# Reading a Nanobody Interface on Glutathione S-Transferase

The target is a glutathione S-transferase from Actinomycetes, possibly a single domain of it, and the binder is a 119-residue nanobody.

Target sequence: MTTILHLALPEDWEAARATGTYTASTRGATIAQQGFMHASYDADQALRVHAFAYAGRPDVVITELDVGALAAAGLTVRAEPGDPSDPESERFPHVYGGDVPIALMSVRPGGLEALRAGLVPGPDADPLP

Starting nanobody: QVQLVESGGGLVQAGGTLKLSCAASGSISRFWSMAWYRQAPGKQRELVASIFFTGSTTYADSVKGRFTISKDNAENTLYLRMNSLKPEDTAVYYCKATEFVRGIYTNYWGQGTQVTVSS

Numbering runs sequentially along each chain, without an antibody numbering scheme. All structures and binding effects here are computed, and only experiments could confirm them.

The starting design uses all three CDR loops. Its W32 and F53 lie against the target's helical F52, and its own F52 and F53 both reach the target's strand residue F92. Binder S33, S50, T54, S56, T58 and K96 form hydrogen bonds along the target loop from D83 to E90. CDR3 meets the target at T26, G28 and P84.

Each trial alters the parent, meaning the best design so far, and is compared with it.

## Trial 1

We begin with F to L at position 53, in CDR2. The parent's ring packs against target V49, F52 and F92.

Computed binding goes down sharply, and the variant has no reliable pose. Leucine is hydrophobic too, but it probably cannot cover this patch as a broad, flat ring does.

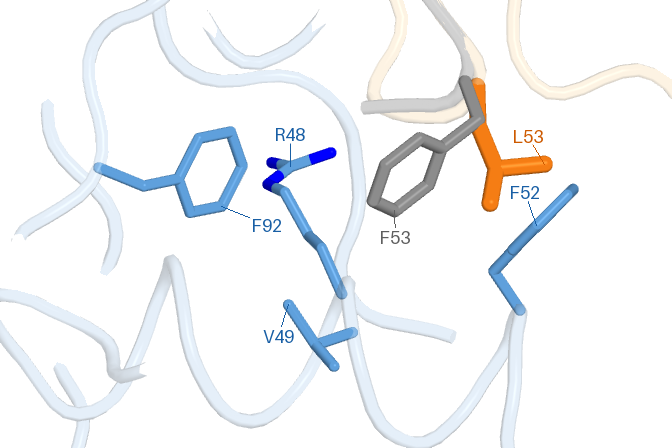
F to L at position 53, overlaid on the parent's pose near target R48, V49, F52 and F92, with the old side chain gray, the new one orange and the target blue. In every panel, a dashed line is a polar contact in that particular model; the text follows the consensus of the predictions, so the two can differ.

## Trial 2

The same ring, still against target V49, F52 and F92, undergoes the replacement F to I at position 53.

This is predicted to diminish binding greatly, and the placement is again uncertain. Two differently branched aliphatic residues fare alike, suggesting that hydrophobicity alone is insufficient here.

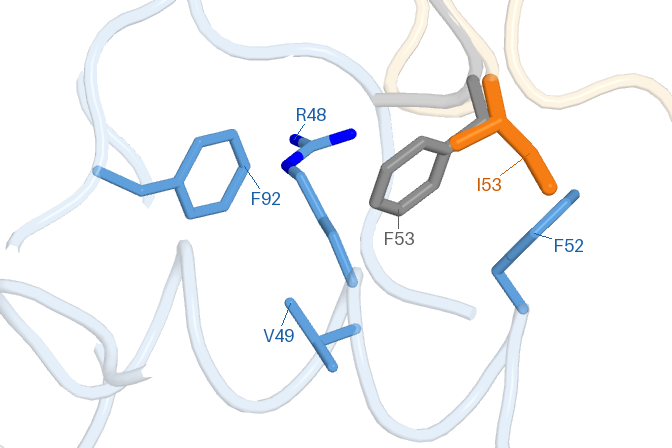
F to I at position 53, overlaid on the parent's pose near target R48, V49, F52 and F92.

## Trial 3

Next is S to K at position 50, where the binder's serine hydrogen-bonds to target D86.

Computed binding falls steeply, with no dependable pose. Lysine complements aspartate in charge, but it may be far too long for a space that suits a short hydroxyl side chain.

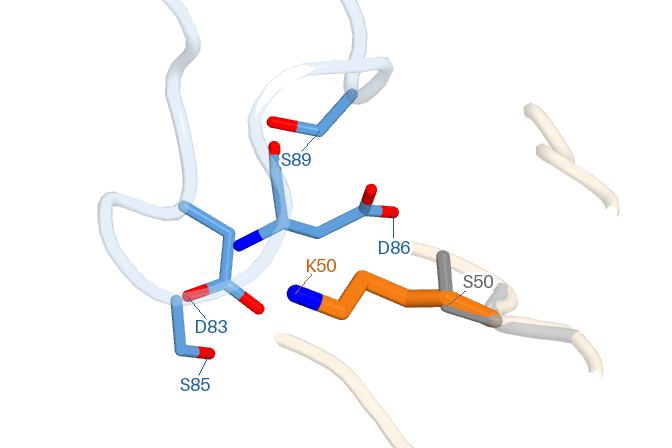
S to K at position 50, overlaid on the parent's pose near target D83, S85, D86 and S89.

## Trial 4

Two CDR3 replacements come together: R to N at position 102 and T to N at position 106. The arginine rests on target G28, while the threonine has no lasting contact.

Computed binding goes up, and this variant becomes the parent. Binder N102 only grazes G28, and N106 makes no stable contact. Elsewhere, binder W32 gains target T26 and binder F100 gains A29, while binder F53 loses F92. A shorter residue at 102 may let the loops settle differently, but neither replacement can be credited alone.

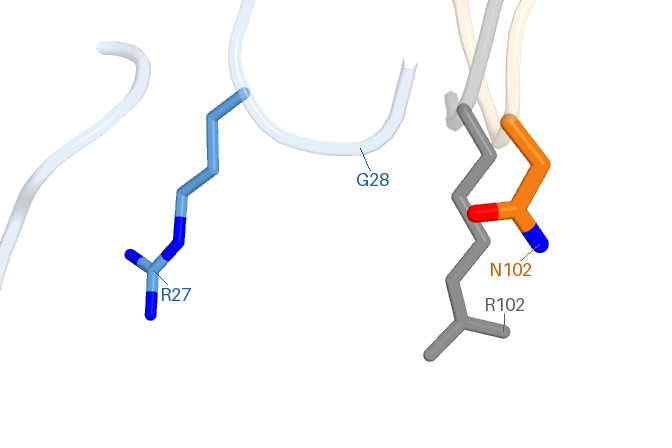
R to N at position 102, with target R27 and G28.

## Trial 5

This trial combines E to T at position 99 with Y to F at position 105. The glutamate has no persistent target contact, and the tyrosine lies against target P84.

The pair is predicted to boost binding, and both replacements join the parent. The contacts offer no explanation, since binder F105 still meets P84 and T99 still lacks a regular partner. Removing a negative charge could help near an acidic target loop, as could shedding a hydroxyl beside proline, but the effects are not separated.

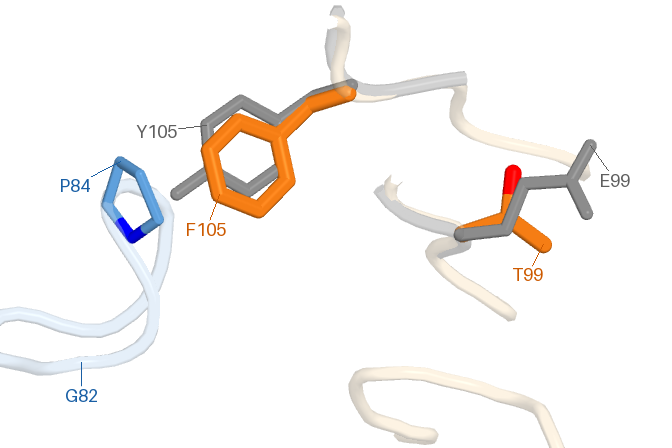
Y to F at position 105 and E to T at position 99, with target G82 and P84.

## Trial 6

Now comes F to I at position 105, where the binder's ring contacts target P84.

Computed binding drops a long way, although isoleucine still touches P84 and binder F53 regains target F92. Proline stacks well on aromatic faces, which isoleucine lacks, so the quality of this contact may matter more than its presence.

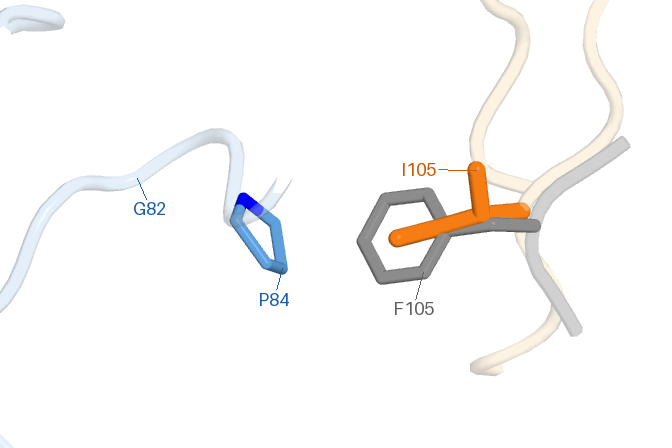
F to I at position 105, with target G82 and P84.

## Trial 7

In CDR1, the replacement is S to Y at position 29. The serine just brushes target F52.

The change is predicted to diminish binding severely. The tyrosine finds no consistent partner on the target, and the contacts do not account for so large a loss. Its bulk might disturb the shape of CDR1.

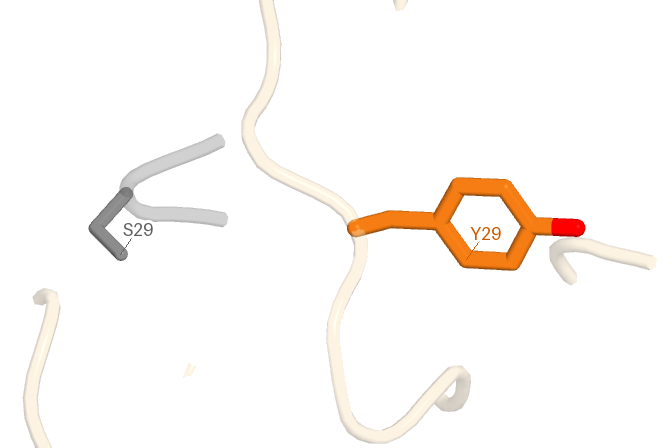
S to Y at position 29, with the parent overlaid on the variant's pose and no target residue near enough to draw.

## Trial 8

Here F to S at position 53 accompanies N to I at position 102. The binder's ring contacts target V49 and F52, and the asparagine grazes G28.

Computed binding goes down heavily, leaving no trustworthy pose. Losing the ring is a plausible cause given trials 1 and 2, though the isoleucine may contribute.

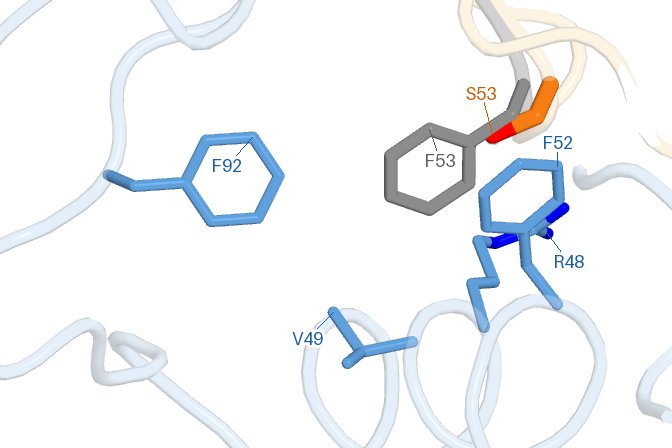
F to S at position 53, overlaid on the parent's pose near target R48, V49, F52 and F92.

## Trial 9

The replacements are S to D at position 33 and T to S at position 54. Binder S33 hydrogen-bonds to target D83. Binder T54 packs against target R48 and E90, bonding to R48 through its backbone and also to E90.

Together they are predicted to diminish binding greatly, and the pose is unresolved. The new aspartate may repel D83, while serine lacks threonine's methyl group for packing. Either or both could be responsible.

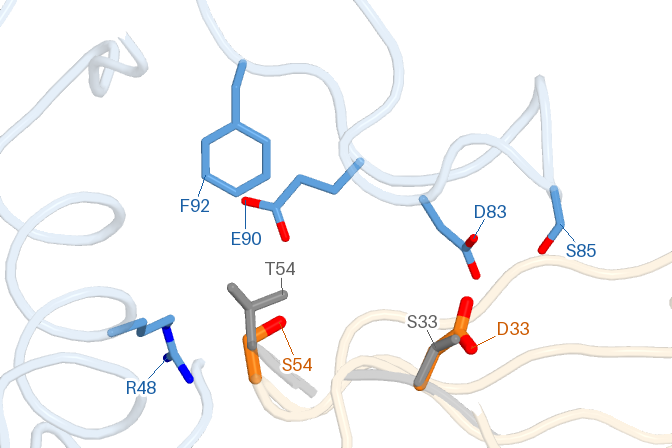
T to S at position 54 and S to D at position 33, overlaid on the parent's pose near target R48, D83, S85, E90 and F92.

## Trial 10

This variant carries W to Y at position 32 and F to L at position 100. The tryptophan lies against target F52 and G82 and hydrogen-bonds to the G82 backbone. The phenylalanine contacts target T26 and Q34.

Computed binding goes down by a wide margin. Binder Y32 keeps those contacts and adds D83, and binder F53 regains F92, but L100 has no stable hold on the target. That lost packing is a likely cause, although the smaller ring at 32 may also cost something.

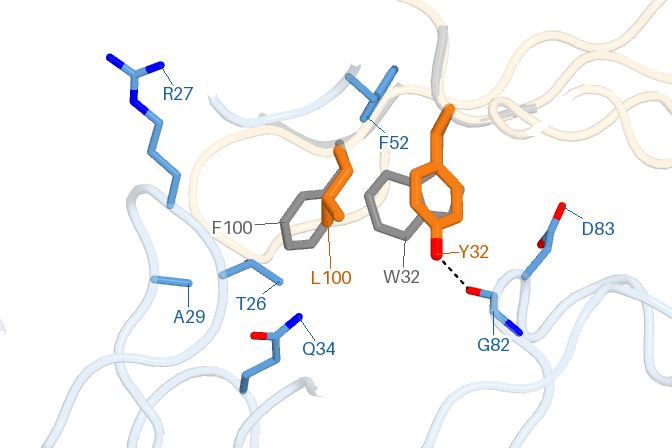
W to Y at position 32 and F to L at position 100, with target T26, R27, A29, Q34, F52, G82 and D83.

## Trial 11

Next we have F to W at position 100 and F to W at position 105. The first ring contacts target T26 and Q34, and the second P84.

Computed binding falls sharply, and no convincing pose emerges. At least one of the sites probably cannot accommodate the larger indole ring.

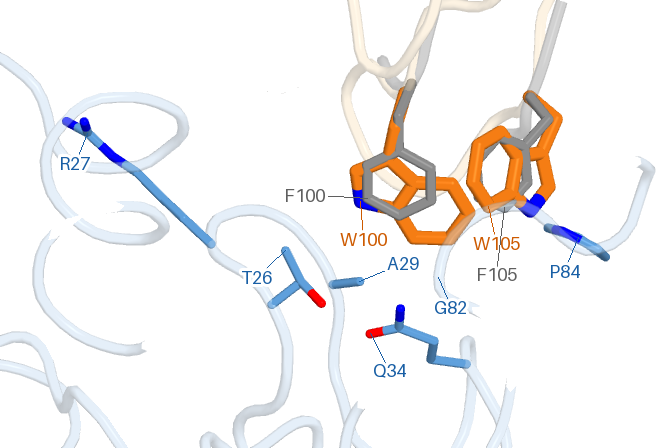
F to W at positions 100 and 105, with target T26, R27, A29, Q34, G82 and P84.

## Trial 12

The replacement F to Y at position 100 adds a hydroxyl to the ring that lies against target T26 and Q34.

Computed binding goes down. The tyrosine hydrogen-bonds to Q34 but gives up the earlier packing. An exposed hydrogen bond competes with water and may not repay that loss.

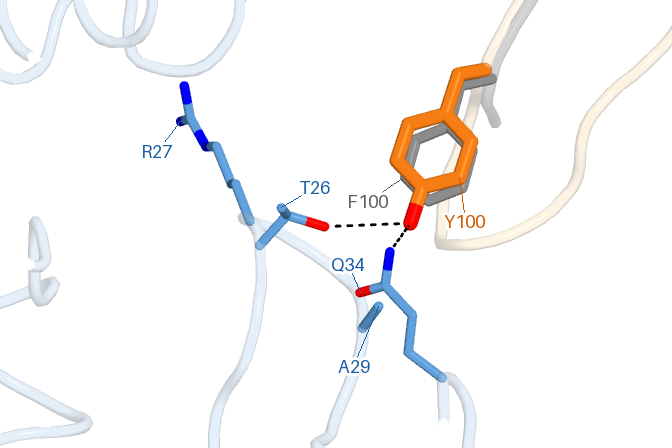
F to Y at position 100, with target T26, R27, A29 and Q34.

## Trial 13

Back in CDR2, consider F to Y at position 52. This binder ring sits among target G82, D83, E90 and F92.

The replacement is predicted to diminish binding strongly, and the variant cannot be placed with confidence. The site may have no room for an extra hydroxyl.

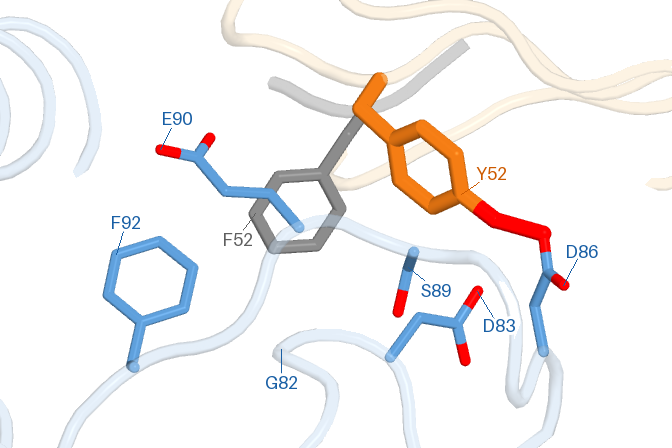
F to Y at position 52, with target G82, D83, D86, S89, E90 and F92.

## Trial 14

With S to D at position 50, we return to the binder serine that bonds to target D86.

Computed binding goes down steeply, without a well-defined pose. Aspartate would put like charges together and remove a hydrogen-bond donor. Since lysine also fares poorly, the position seems to suit a small, neutral side chain.

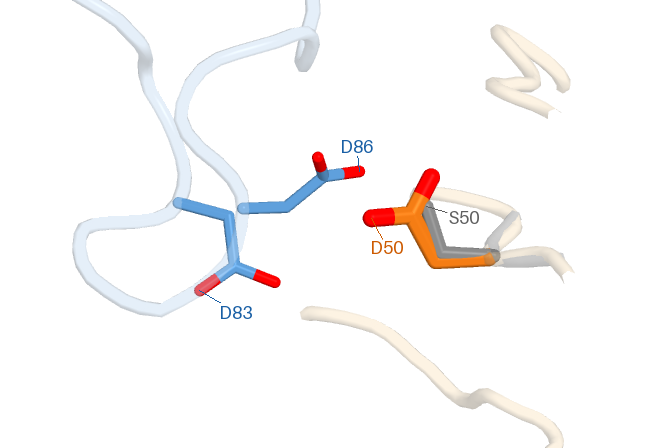
S to D at position 50, overlaid on the parent's pose near target D83 and D86.

## Trial 15

The replacement is F to L at position 52, whose ring contacts target G82, D83, E90 and F92.

Computed binding goes up greatly, and the variant becomes the parent. Leucine keeps G82, D83 and F92 but no longer packs against E90. Binder F53 regains F92, while binder S56 loses its hydrogen bond to E90. A smaller hydrophobic residue may relieve crowding, which would also fit the result with tyrosine. The regained F92 contact is unlikely to be the whole reason, as it also appears in trials 6 and 10.

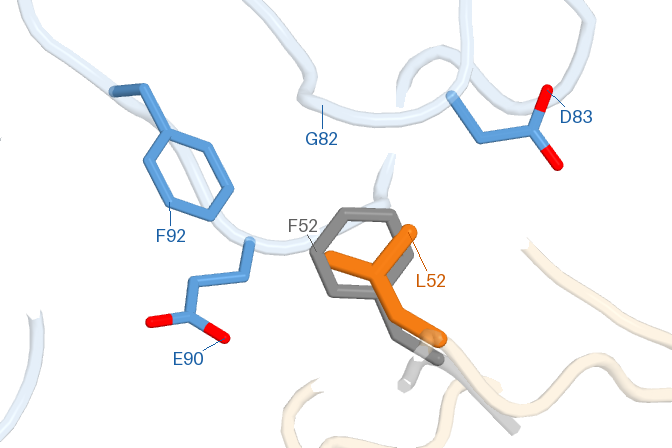
F to L at position 52, with target G82, D83, E90 and F92.

## The resulting design

The best design overall comes from trial 15. It carries F to L at position 52, E to T at 99, R to N at 102, Y to F at 105 and T to N at 106. Its modelled interface is confident, and its predicted binding is far stronger than at the start.

Final nanobody: QVQLVESGGGLVQAGGTLKLSCAASGSISRFWSMAWYRQAPGKQRELVASILFTGSTTYADSVKGRFTISKDNAENTLYLRMNSLKPEDTAVYYCKATTFVNGIFNNYWGQGTQVTVSS

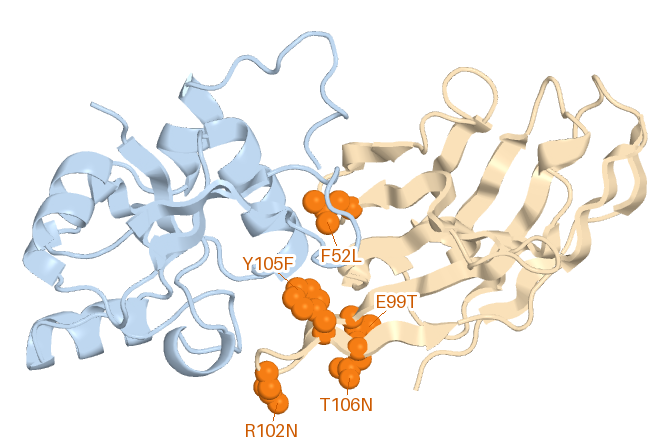
The final complex, with the target pale blue, the binder pale orange and side chains that differ from the start as orange spheres.

## What this target wants

The predictions favor phenylalanine at binder position 53, against target V49, F52 and F92, with the smaller leucine beside it at binder position 52. They also favor phenylalanine at 100, against target T26, A29 and Q34, and an aromatic ring at 105, against P84. Binder W32 spans target T26 and F52 and bonds to the G82 backbone, though it is never replaced alone.

Along the target's acidic loop, the favored design keeps small hydroxyl side chains: S33 for D83, S50 and T58 for D86, and T54 for E90. Of these, only S50 is tested in isolation.

The computed results argue against aliphatic residues at binder positions 53 and 105, either charge at 50, tyrosine at 29, 52 or 100, and tryptophans at both 100 and 105. Overall, they favor side chains sized to each site over added bulk or an added hydrogen bond.